# Reading an antibody interface, mutation by mutation

The target is a Choice-of-anchor D domain-containing protein from Flavobacterium.

Target sequence: MVQSGFVSLPFTEDDSTTIEDVTSLTISNYGTTALTVSVNGVPRTVPAFNADIGVPFGSFNIPGDGTATAKLEIKFAFVGGTGNAILDYRKLIHPLNC

Starting antibody Fv, numbered sequentially along each chain: VH: QVQLQESGPGLVKPSETLSLTCTVSGFSLSWYQIHWVRQAPGKGLEWLGVIWPRGRTRYNTPFTSRLTISVDTSKNQFSLKLSSVTAADTAVYYCARSESQAFDHWGQGTLVTVSS VL: EIVLTQSPDFQSVTPKEKVTITCRASQSVFLLLHWYQQKPDQSPKLLIKHISESVSGIPSRFSGSGSGTDFTLTINSLEAEDAATYYCQQRFGFLATFGQGTKLEIK

Folding the sequences together gives this model.
């Protein structure tokens, strides 16, 4: 029997995390500083909220494909070194004998 | 292989400054926080402070006036200085790497005794 | 400040027993609670991260559970080498804090 877990981790400082058995994820930038997220060494920008020009909270998403899991090395770099981001991911929970 | 090693003088006189070095290898200083933790003989673990990859620091509240943590990237070394020491600062001092918000690798620790 | 209170402070245990150590936080730490093992004259070693996530190289007899403010480290079949002091640690606030420790001895 295969089960799916859900994990939510906050990040307010530059940091590194490695997560395993990942089926899907979302990284959301709730802060006012831009965030660079490197996933397995490849960077992308998650823009900050900016009400003055109507920019909503930015996010980066890896949708699940229903068949595969991944090991992801994730690095967070905020402009200025601090911010407010949340990593939400689903993972495969190792099966128990059912 | 990730390694951390503390070094320092072992004995420090009261009112003087304790100075320690943490030498690291096997990982990039640009991507990991380094934390300092101490343990008085027979006591629990006490978190002292952190240095981020770009040199920003935060210190545990009781130590904000006395503690300085720094990095020398050319030597792969982190330093801890604790001023105005007393016998209460006698402890084993550890440096540790933060990964996934946990301390996944620790140095061996170095005992510092504050004695007159 | 987040305070972590472990229970018990000390426990004398028999090999092959199931051992449970608890950690209570003064406020929610979400998933940012970790467990460490420290054998005499050694540095701490990470056992469990994020409440229940396994760490490479750690025997499967170690497991973690809990949520919010109440957390548990379980050793399913104690071995003699598991005699050590165990610490919980939180990292949710800017400051890291440790529980006071739980010492396990073998009977």
């Amino acid at each position: 029997m295969v089960q799916s877990g859900f994990v939510s981790l906050p990040f307010t400082e530059d940091d590194s995390t490695t997560i395993e058995d990942v089926t899907s994820l979302t990284i959301s930038n709730y802060g006012t500083t831009a965030l660079t997220v490197s996933v397995n060494g490849v960077p992308r920008t998650v823009p900050a909220f900016n009400a003055d020009i109507g920019v909503p909270f930015g996010s980066f998403n890896i949708p699940g494909d229903g068949t595969a899991t991944a090991k992801l090395e994730i690095k967070f770099a905020f402009v200025g070194g601090t911010g407010n981001a949340i990593l939400d991911y689903r993972k495969l929970i190792h099966p128990l004998n059912c | 292989q990730v390694q951390l090693q503390e070094s320092g003088p072992g004995l420090v006189k009261p009112s003087e400054t304790l100075s320690l070095t943490c030498t690291v290898s096997g990982f990039s200083l640009s991507w990991y926080q380094i934390h300092w933790v101490r343990q008085a003989p027979g006591k629990g673990l006490e978190w002292l402070g952190v240095i981020w990859p770009r040199g920003r620091t935060r210190y545990n509240t009781p130590f904000t006036s006395r503690l300085t943590i720094s990095v020398d990237t050319s030597k792969n070394q982190f330093s801890l200085k604790l001023s105005s020491v007393t016998a209460a600062d006698t402890a084993v001092y550890y440096c540790a790497r933060s990964e996934s918000q946990a301390f996944d690798h620790w140095g061996q620790g170095t005992l510092v005794t504050v004695s007159s | 400040e987040i305070v972590l209170t472990q229970s018990p402070d000390f426990q004398s245990v028999t090999p092959k027993e199931k051992v449970t150590i608890t950690c209570r936080a003064s406020q929610s730490v979400f998933l940012l609670l970790h467990w460490y093992q420290q054998k005499p004259d050694q540095s701490p070693k990470l056992l469990i991260k994020h409440i229940s996530e396994s760490v490479s190289g750690i025997p499967s007899r170690f497991s973690g559970s809990g949520s919010g403010t109440d957390f548990t480290l379980t050793i399913n079949s104690l071995e003699a080498e598991d005699a050590a002091t165990y610490y919980c640690q939180q990292r949710f606030g800017f400051l890291a804090t440790f529980g006071q420790g739980t010492k396990l001895e073998i009977k």

Every complex here is a computed model, and every binding outcome is a prediction rather than a measurement.

## Trial 1

What happens if we change heavy arginine 56 to histidine, heavy serine 100 to arginine and light glutamate 53 to arginine? The variant scores below the parent sequence. Originally, heavy Arg56 forms a salt bridge with target Glu13, heavy Ser100 hydrogen-bonds along target Ser16 to Thr18, and light Glu53 grazes target Tyr89. The variant cannot be placed reliably, and no single mutation can be blamed.

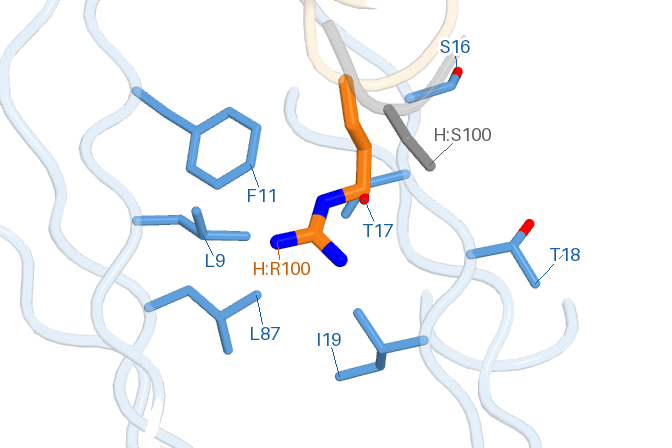
Heavy serine 100 to arginine, overlaid on the parent pose, with the old side chain gray, the new one orange and target residues, including Ser16 to Thr18, blue. Dashes in these pictures mark polar contacts in a single prediction; only those that persist from model to model count as bonds in the text.

## Trial 2

How does heavy tryptophan 31 to serine fare? It is expected to reduce affinity. The tryptophan rests against target Lys75 while its backbone bonds to target Ser16. The new pose is uncertain, but serine probably offers too little surface to replace the ring.

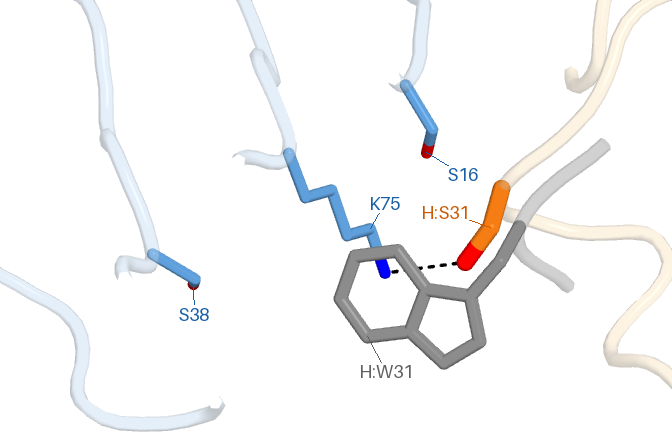
Heavy tryptophan 31 to serine, near target Ser16 and Lys75.

## Trial 3

What about heavy glutamine 101 to glutamate? This scores below the parent sequence. Glutamine lies against target Phe11 and hydrogen-bonds to the backbone of target Pro10. No dependable model emerges, but glutamate cannot donate that bond, and target Asp15 may repel it.

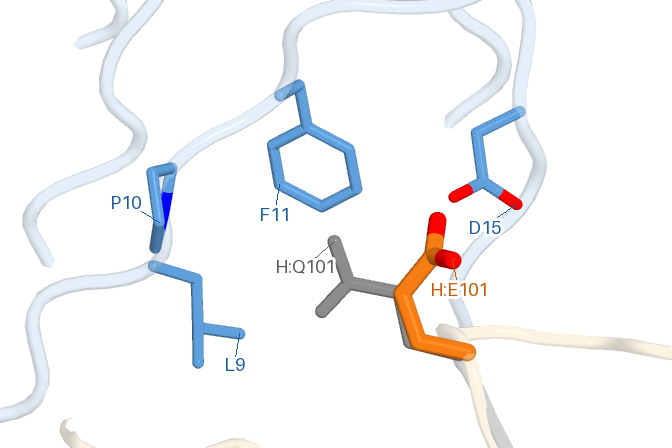
Heavy glutamine 101 to glutamate, overlaid on the parent pose near target Pro10, Phe11 and Asp15.

## Trial 4

What would you expect from heavy arginine 58 to glutamine? Predicted affinity falls. The arginine has no consistent target partner here, and the variant's placement is unresolved, so the contacts do not explain the result.

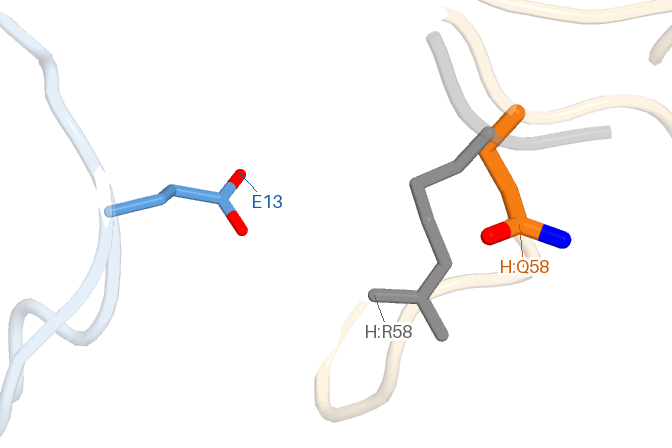
Heavy arginine 58 to glutamine, near target Glu13.

## Trial 5

What if we combine light leucine 31 to tyrosine, light leucine 32 to isoleucine and light lysine 49 to tyrosine? The variant scores about level with the parent sequence, which stays. Light Tyr31 keeps target Val7 but loses Leu9, and light Ile32 moves from target Pro10 to Leu9. In the framework, light Tyr49 bonds to target Glu20 and the backbone of Thr18, a residue the lysine only brushed. Heavy Trp31 and Gln101 lose hydrogen bonds, so gains and losses may cancel.

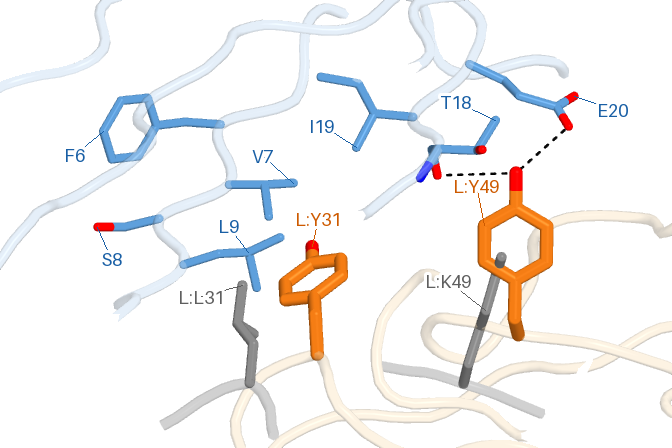
Light leucine 31 to tyrosine and light lysine 49 to tyrosine, near target Val7, Leu9, Thr18 and Glu20.

## Trial 6

Where does heavy serine 100 to threonine land? It scores below the parent sequence. This CDR-H3 serine pairs backbone to backbone with target Ser16 and bonds to Thr17 and Thr18. Threonine keeps a hydroxyl, but its extra methyl may crowd that strand, an inference with no reliable pose to confirm it.

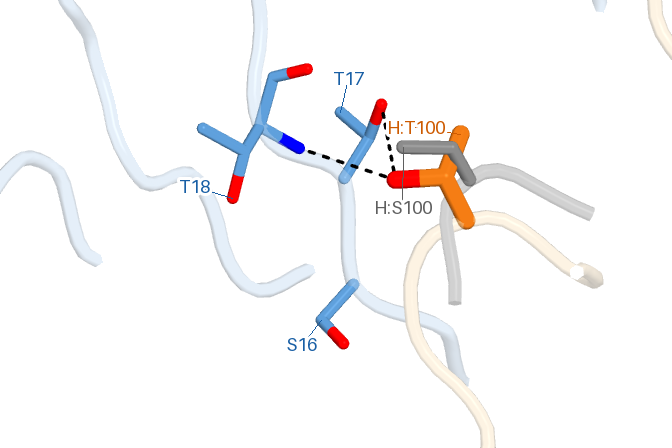
Heavy serine 100 to threonine, beside target Ser16, Thr17 and Thr18.

## Trial 7

What does heavy arginine 56 to histidine do alone? It is expected to reduce affinity. The resulting geometry is unclear, but histidine, shorter and mostly neutral, is unlikely to preserve the salt bridge with target Glu13.

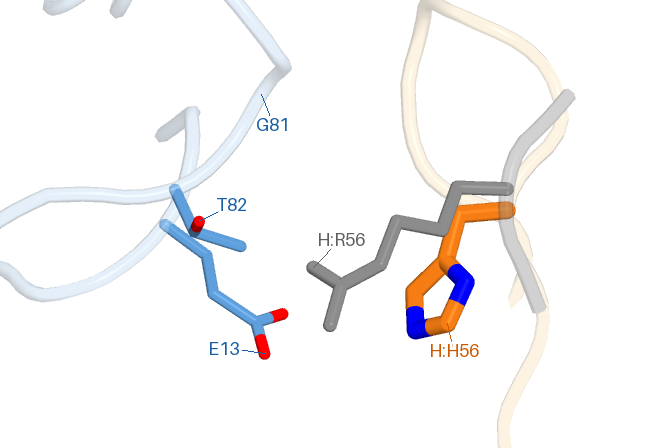
Heavy arginine 56 to histidine, near target Glu13, Gly81 and Thr82.

## Trial 8

And heavy serine 100 to alanine? Predicted affinity is about unchanged, and the parent sequence stays. Alanine gives up hydrogen bonds to target Thr17 and Thr18 but keeps the backbone pairing with Ser16, adds a backbone bond to Asp15 and nestles against Phe11 and Thr17. Taken with threonine, this suggests that small size matters more than the hydroxyl.

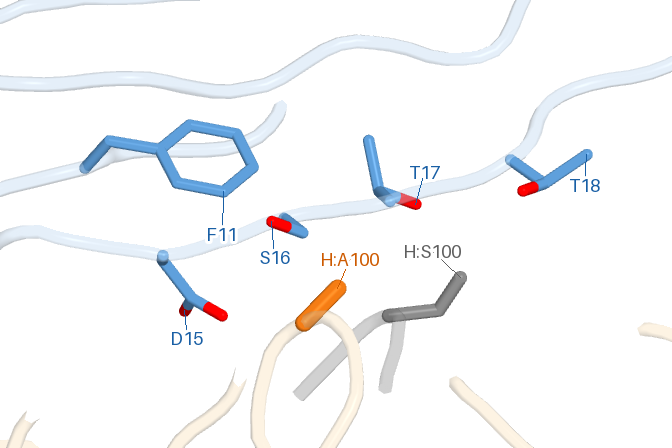
Heavy serine 100 to alanine, near target Phe11 and Asp15 to Thr18.

## Trial 9

How about heavy arginine 56 to asparagine? It scores below the parent sequence, and its pose is unsettled. Like histidine, asparagine lacks the reach and charge that arginine brings to target Glu13, which may explain both results.

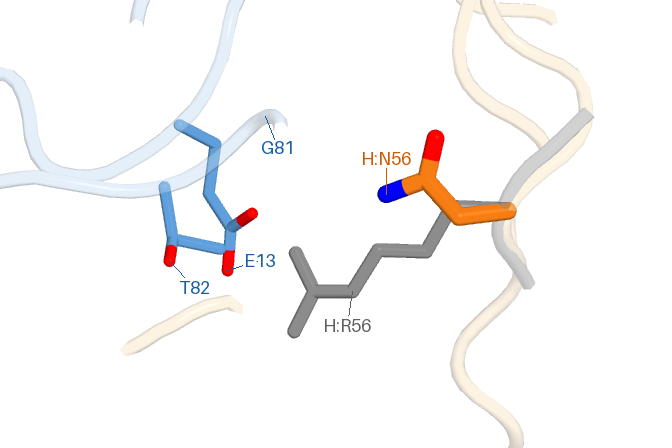
Heavy arginine 56 to asparagine, overlaid on the parent pose near target Glu13, Gly81 and Thr82.

## Trial 10

What follows from heavy tryptophan 52 to tyrosine? It is expected to enhance affinity and joins the parent sequence. Tryptophan covers target Glu13 and Asp14, bonding to the latter's backbone, whereas tyrosine both touches and hydrogen-bonds to Glu13. Light Arg91 takes over the Glu13 salt bridge from heavy Arg56, while heavy Ser100 and Gln101 trade other bonds for bonds to target Asp15. The benefit may come from this reorganized polar network.

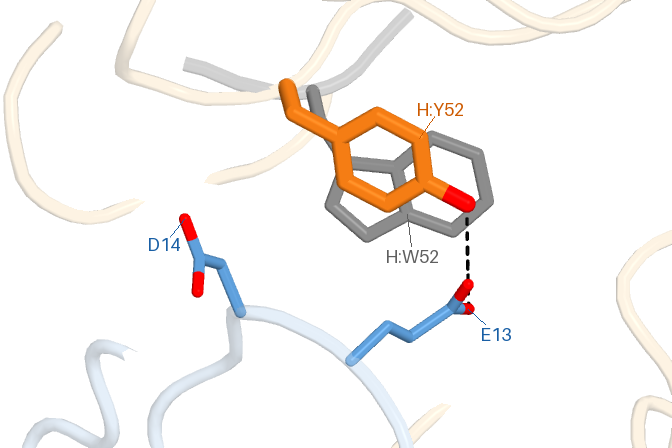
Heavy tryptophan 52 to tyrosine, beside target Glu13 and Asp14.

## Trial 11

What if we change heavy tryptophan 31 to phenylalanine, heavy tyrosine 52 to tryptophan and light phenylalanine 30 to aspartate? The result roughly ties with the parent sequence, which is retained. In a shifted pose, heavy Phe31 still meets target Lys75 and Ser16, suggesting that another aromatic ring can serve. Heavy Trp52 touches target Glu13 without tyrosine's hydrogen bond, and light position 30 has no lasting contact either way.

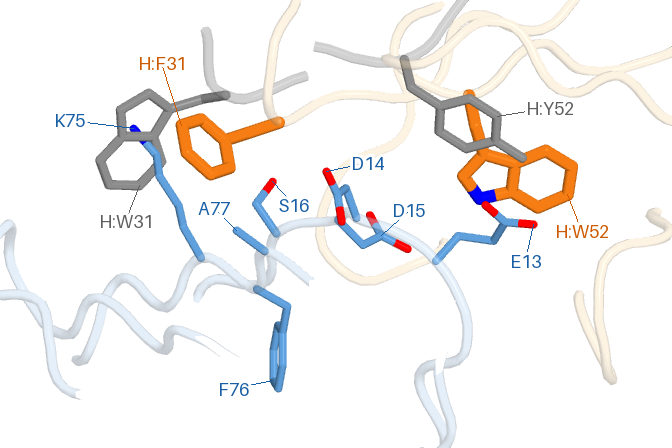
Heavy tryptophan 31 to phenylalanine and heavy tyrosine 52 to tryptophan, near target Glu13, Ser16 and Lys75.

## Trial 12

How do heavy arginine 56 to lysine, heavy glutamate 99 to aspartate and heavy serine 100 to aspartate fare together? They score far below the parent sequence. Beforehand, heavy Arg56 bonds to the backbone of target Gly80, while heavy Glu99 and Ser100 hold the target strand from Asp15 to Thr18. With no trustworthy new model, we can only infer that shortened side chains miss their partners, or that heavy Asp100 brings bulk and negative charge too near target Asp15.

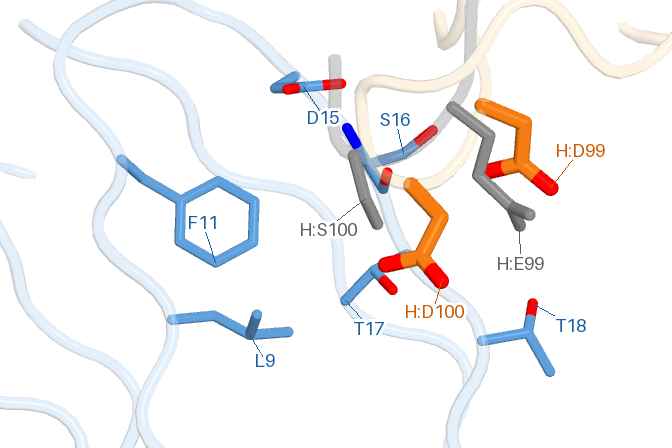
Heavy serine 100 to aspartate and heavy glutamate 99 to aspartate, overlaid on the parent pose beside target Asp15 to Thr18.

## Trial 13

What would you expect from heavy serine 98 to glycine? It scores above the parent sequence and is carried forward. Serine only skims target Asp15, and glycine only skims Ser16. Heavy Glu99 loses a bond to target Thr18, and light Arg91 its bridge to target Glu13. The contacts do not explain the gain, though glycine might let the loop settle with less strain.

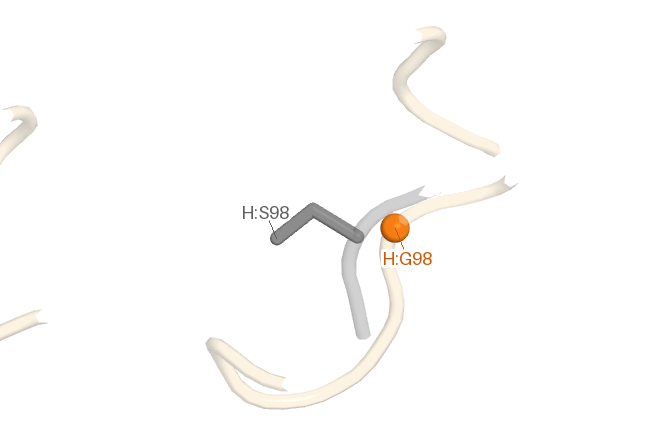
Heavy serine 98 to glycine, with no target residue near enough to draw.

## Trial 14

Where does heavy leucine 29 to aspartate land? It is expected to enhance affinity and is kept. Leucine has no regular target partner, whereas aspartate forms a salt bridge with target Lys75. Nearby, heavy Trp31 loses its bond to target Ser16 but gains contacts with Asp14, Asp15 and Ala77. The charge pair plausibly helps seat CDR-H1.

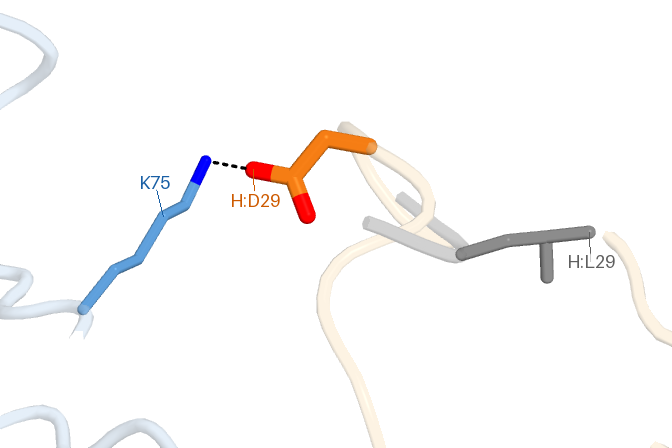
Heavy leucine 29 to aspartate beside target Lys75, with the earlier binder overlaid on the new pose.

## Trial 15

What happens with heavy tyrosine 52 to glycine, light leucine 31 to phenylalanine and light phenylalanine 94 to histidine? The combination scores above the parent sequence and replaces it. Light Phe31 spreads across target Phe6, Val7 and Ser8, where leucine only grazed Ser8. Heavy Gly52 gives up packing against target Glu13, light His94 loses a faint contact with it, and heavy Gln33 now bonds to it. Broader aromatic packing or more room around Glu13 may help, but neither effect is isolated.

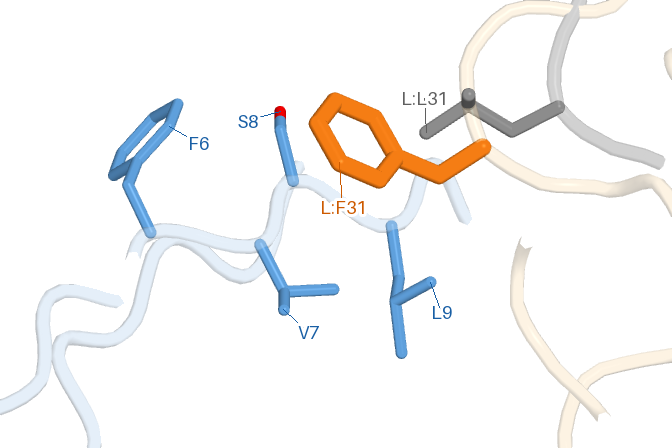
Light leucine 31 to phenylalanine, beside target Phe6 to Leu9.

## Trial 16

What about heavy glutamine 33 to serine, heavy glutamate 99 to lysine and light arginine 91 to serine? Together they are expected to reduce affinity. Heavy Gln33 bonds to target Glu13 and Asp14, and light Arg91 again bridges to Glu13, but neither serine holds a contact. Heavy Lys99 only brushes the strand where glutamate bonded to target Ser16 and Thr18. Heavy Arg56 regains its Glu13 bridge, apparently too little compensation.

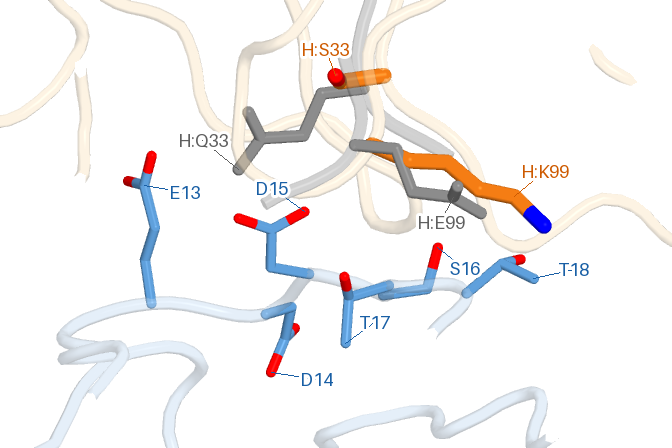
Heavy glutamate 99 to lysine and heavy glutamine 33 to serine, beside target Glu13 to Thr18.

## What the target wants

The best design comes from trial 15 and scores far above the start, with moderate confidence in its modelled interface. It carries heavy Asp29, Gly52 and Gly98, and light Phe31 and His94.

Its sequence: VH: QVQLQESGPGLVKPSETLSLTCTVSGFSDSWYQIHWVRQAPGKGLEWLGVIGPRGRTRYNTPFTSRLTISVDTSKNQFSLKLSSVTAADTAVYYCARGESQAFDHWGQGTLVTVSS VL: EIVLTQSPDFQSVTPKEKVTITCRASQSVFFLLHWYQQKPDQSPKLLIKHISESVSGIPSRFSGSGSGTDFTLTINSLEAEDAATYYCQQRFGHLATFGQGTKLEIK

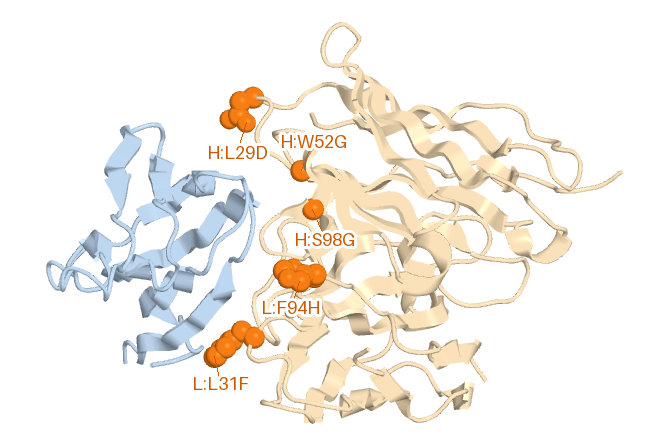
The final complex, with the target pale blue, the binder pale orange and side chains that differ from the start as orange spheres.

The predictions favor positive charges and hydrogen-bond donors around the target's acidic Glu13, Asp14 and Asp15, supplied by heavy Gln33, Arg54, Arg58 and Gln101 and light Arg91. Along target Ser16 to Thr18, they favor heavy Glu99 flanked by glycine at 98 and a small residue, serine or alanine, at 100.

Near target Lys75, they favor an acid at heavy 29 and an aromatic ring at heavy 31. The best model also covers target Phe6 to Pro10 with aromatic and nonpolar side chains, including light Phe31, Leu32 and Phe92. Heavy 52 needs no large ring in that setting.

The predictions argue against enlarging heavy 100, making heavy 101 acidic, shrinking heavy 31 to serine, or trading heavy Arg56 or Arg58 for shorter, neutral side chains.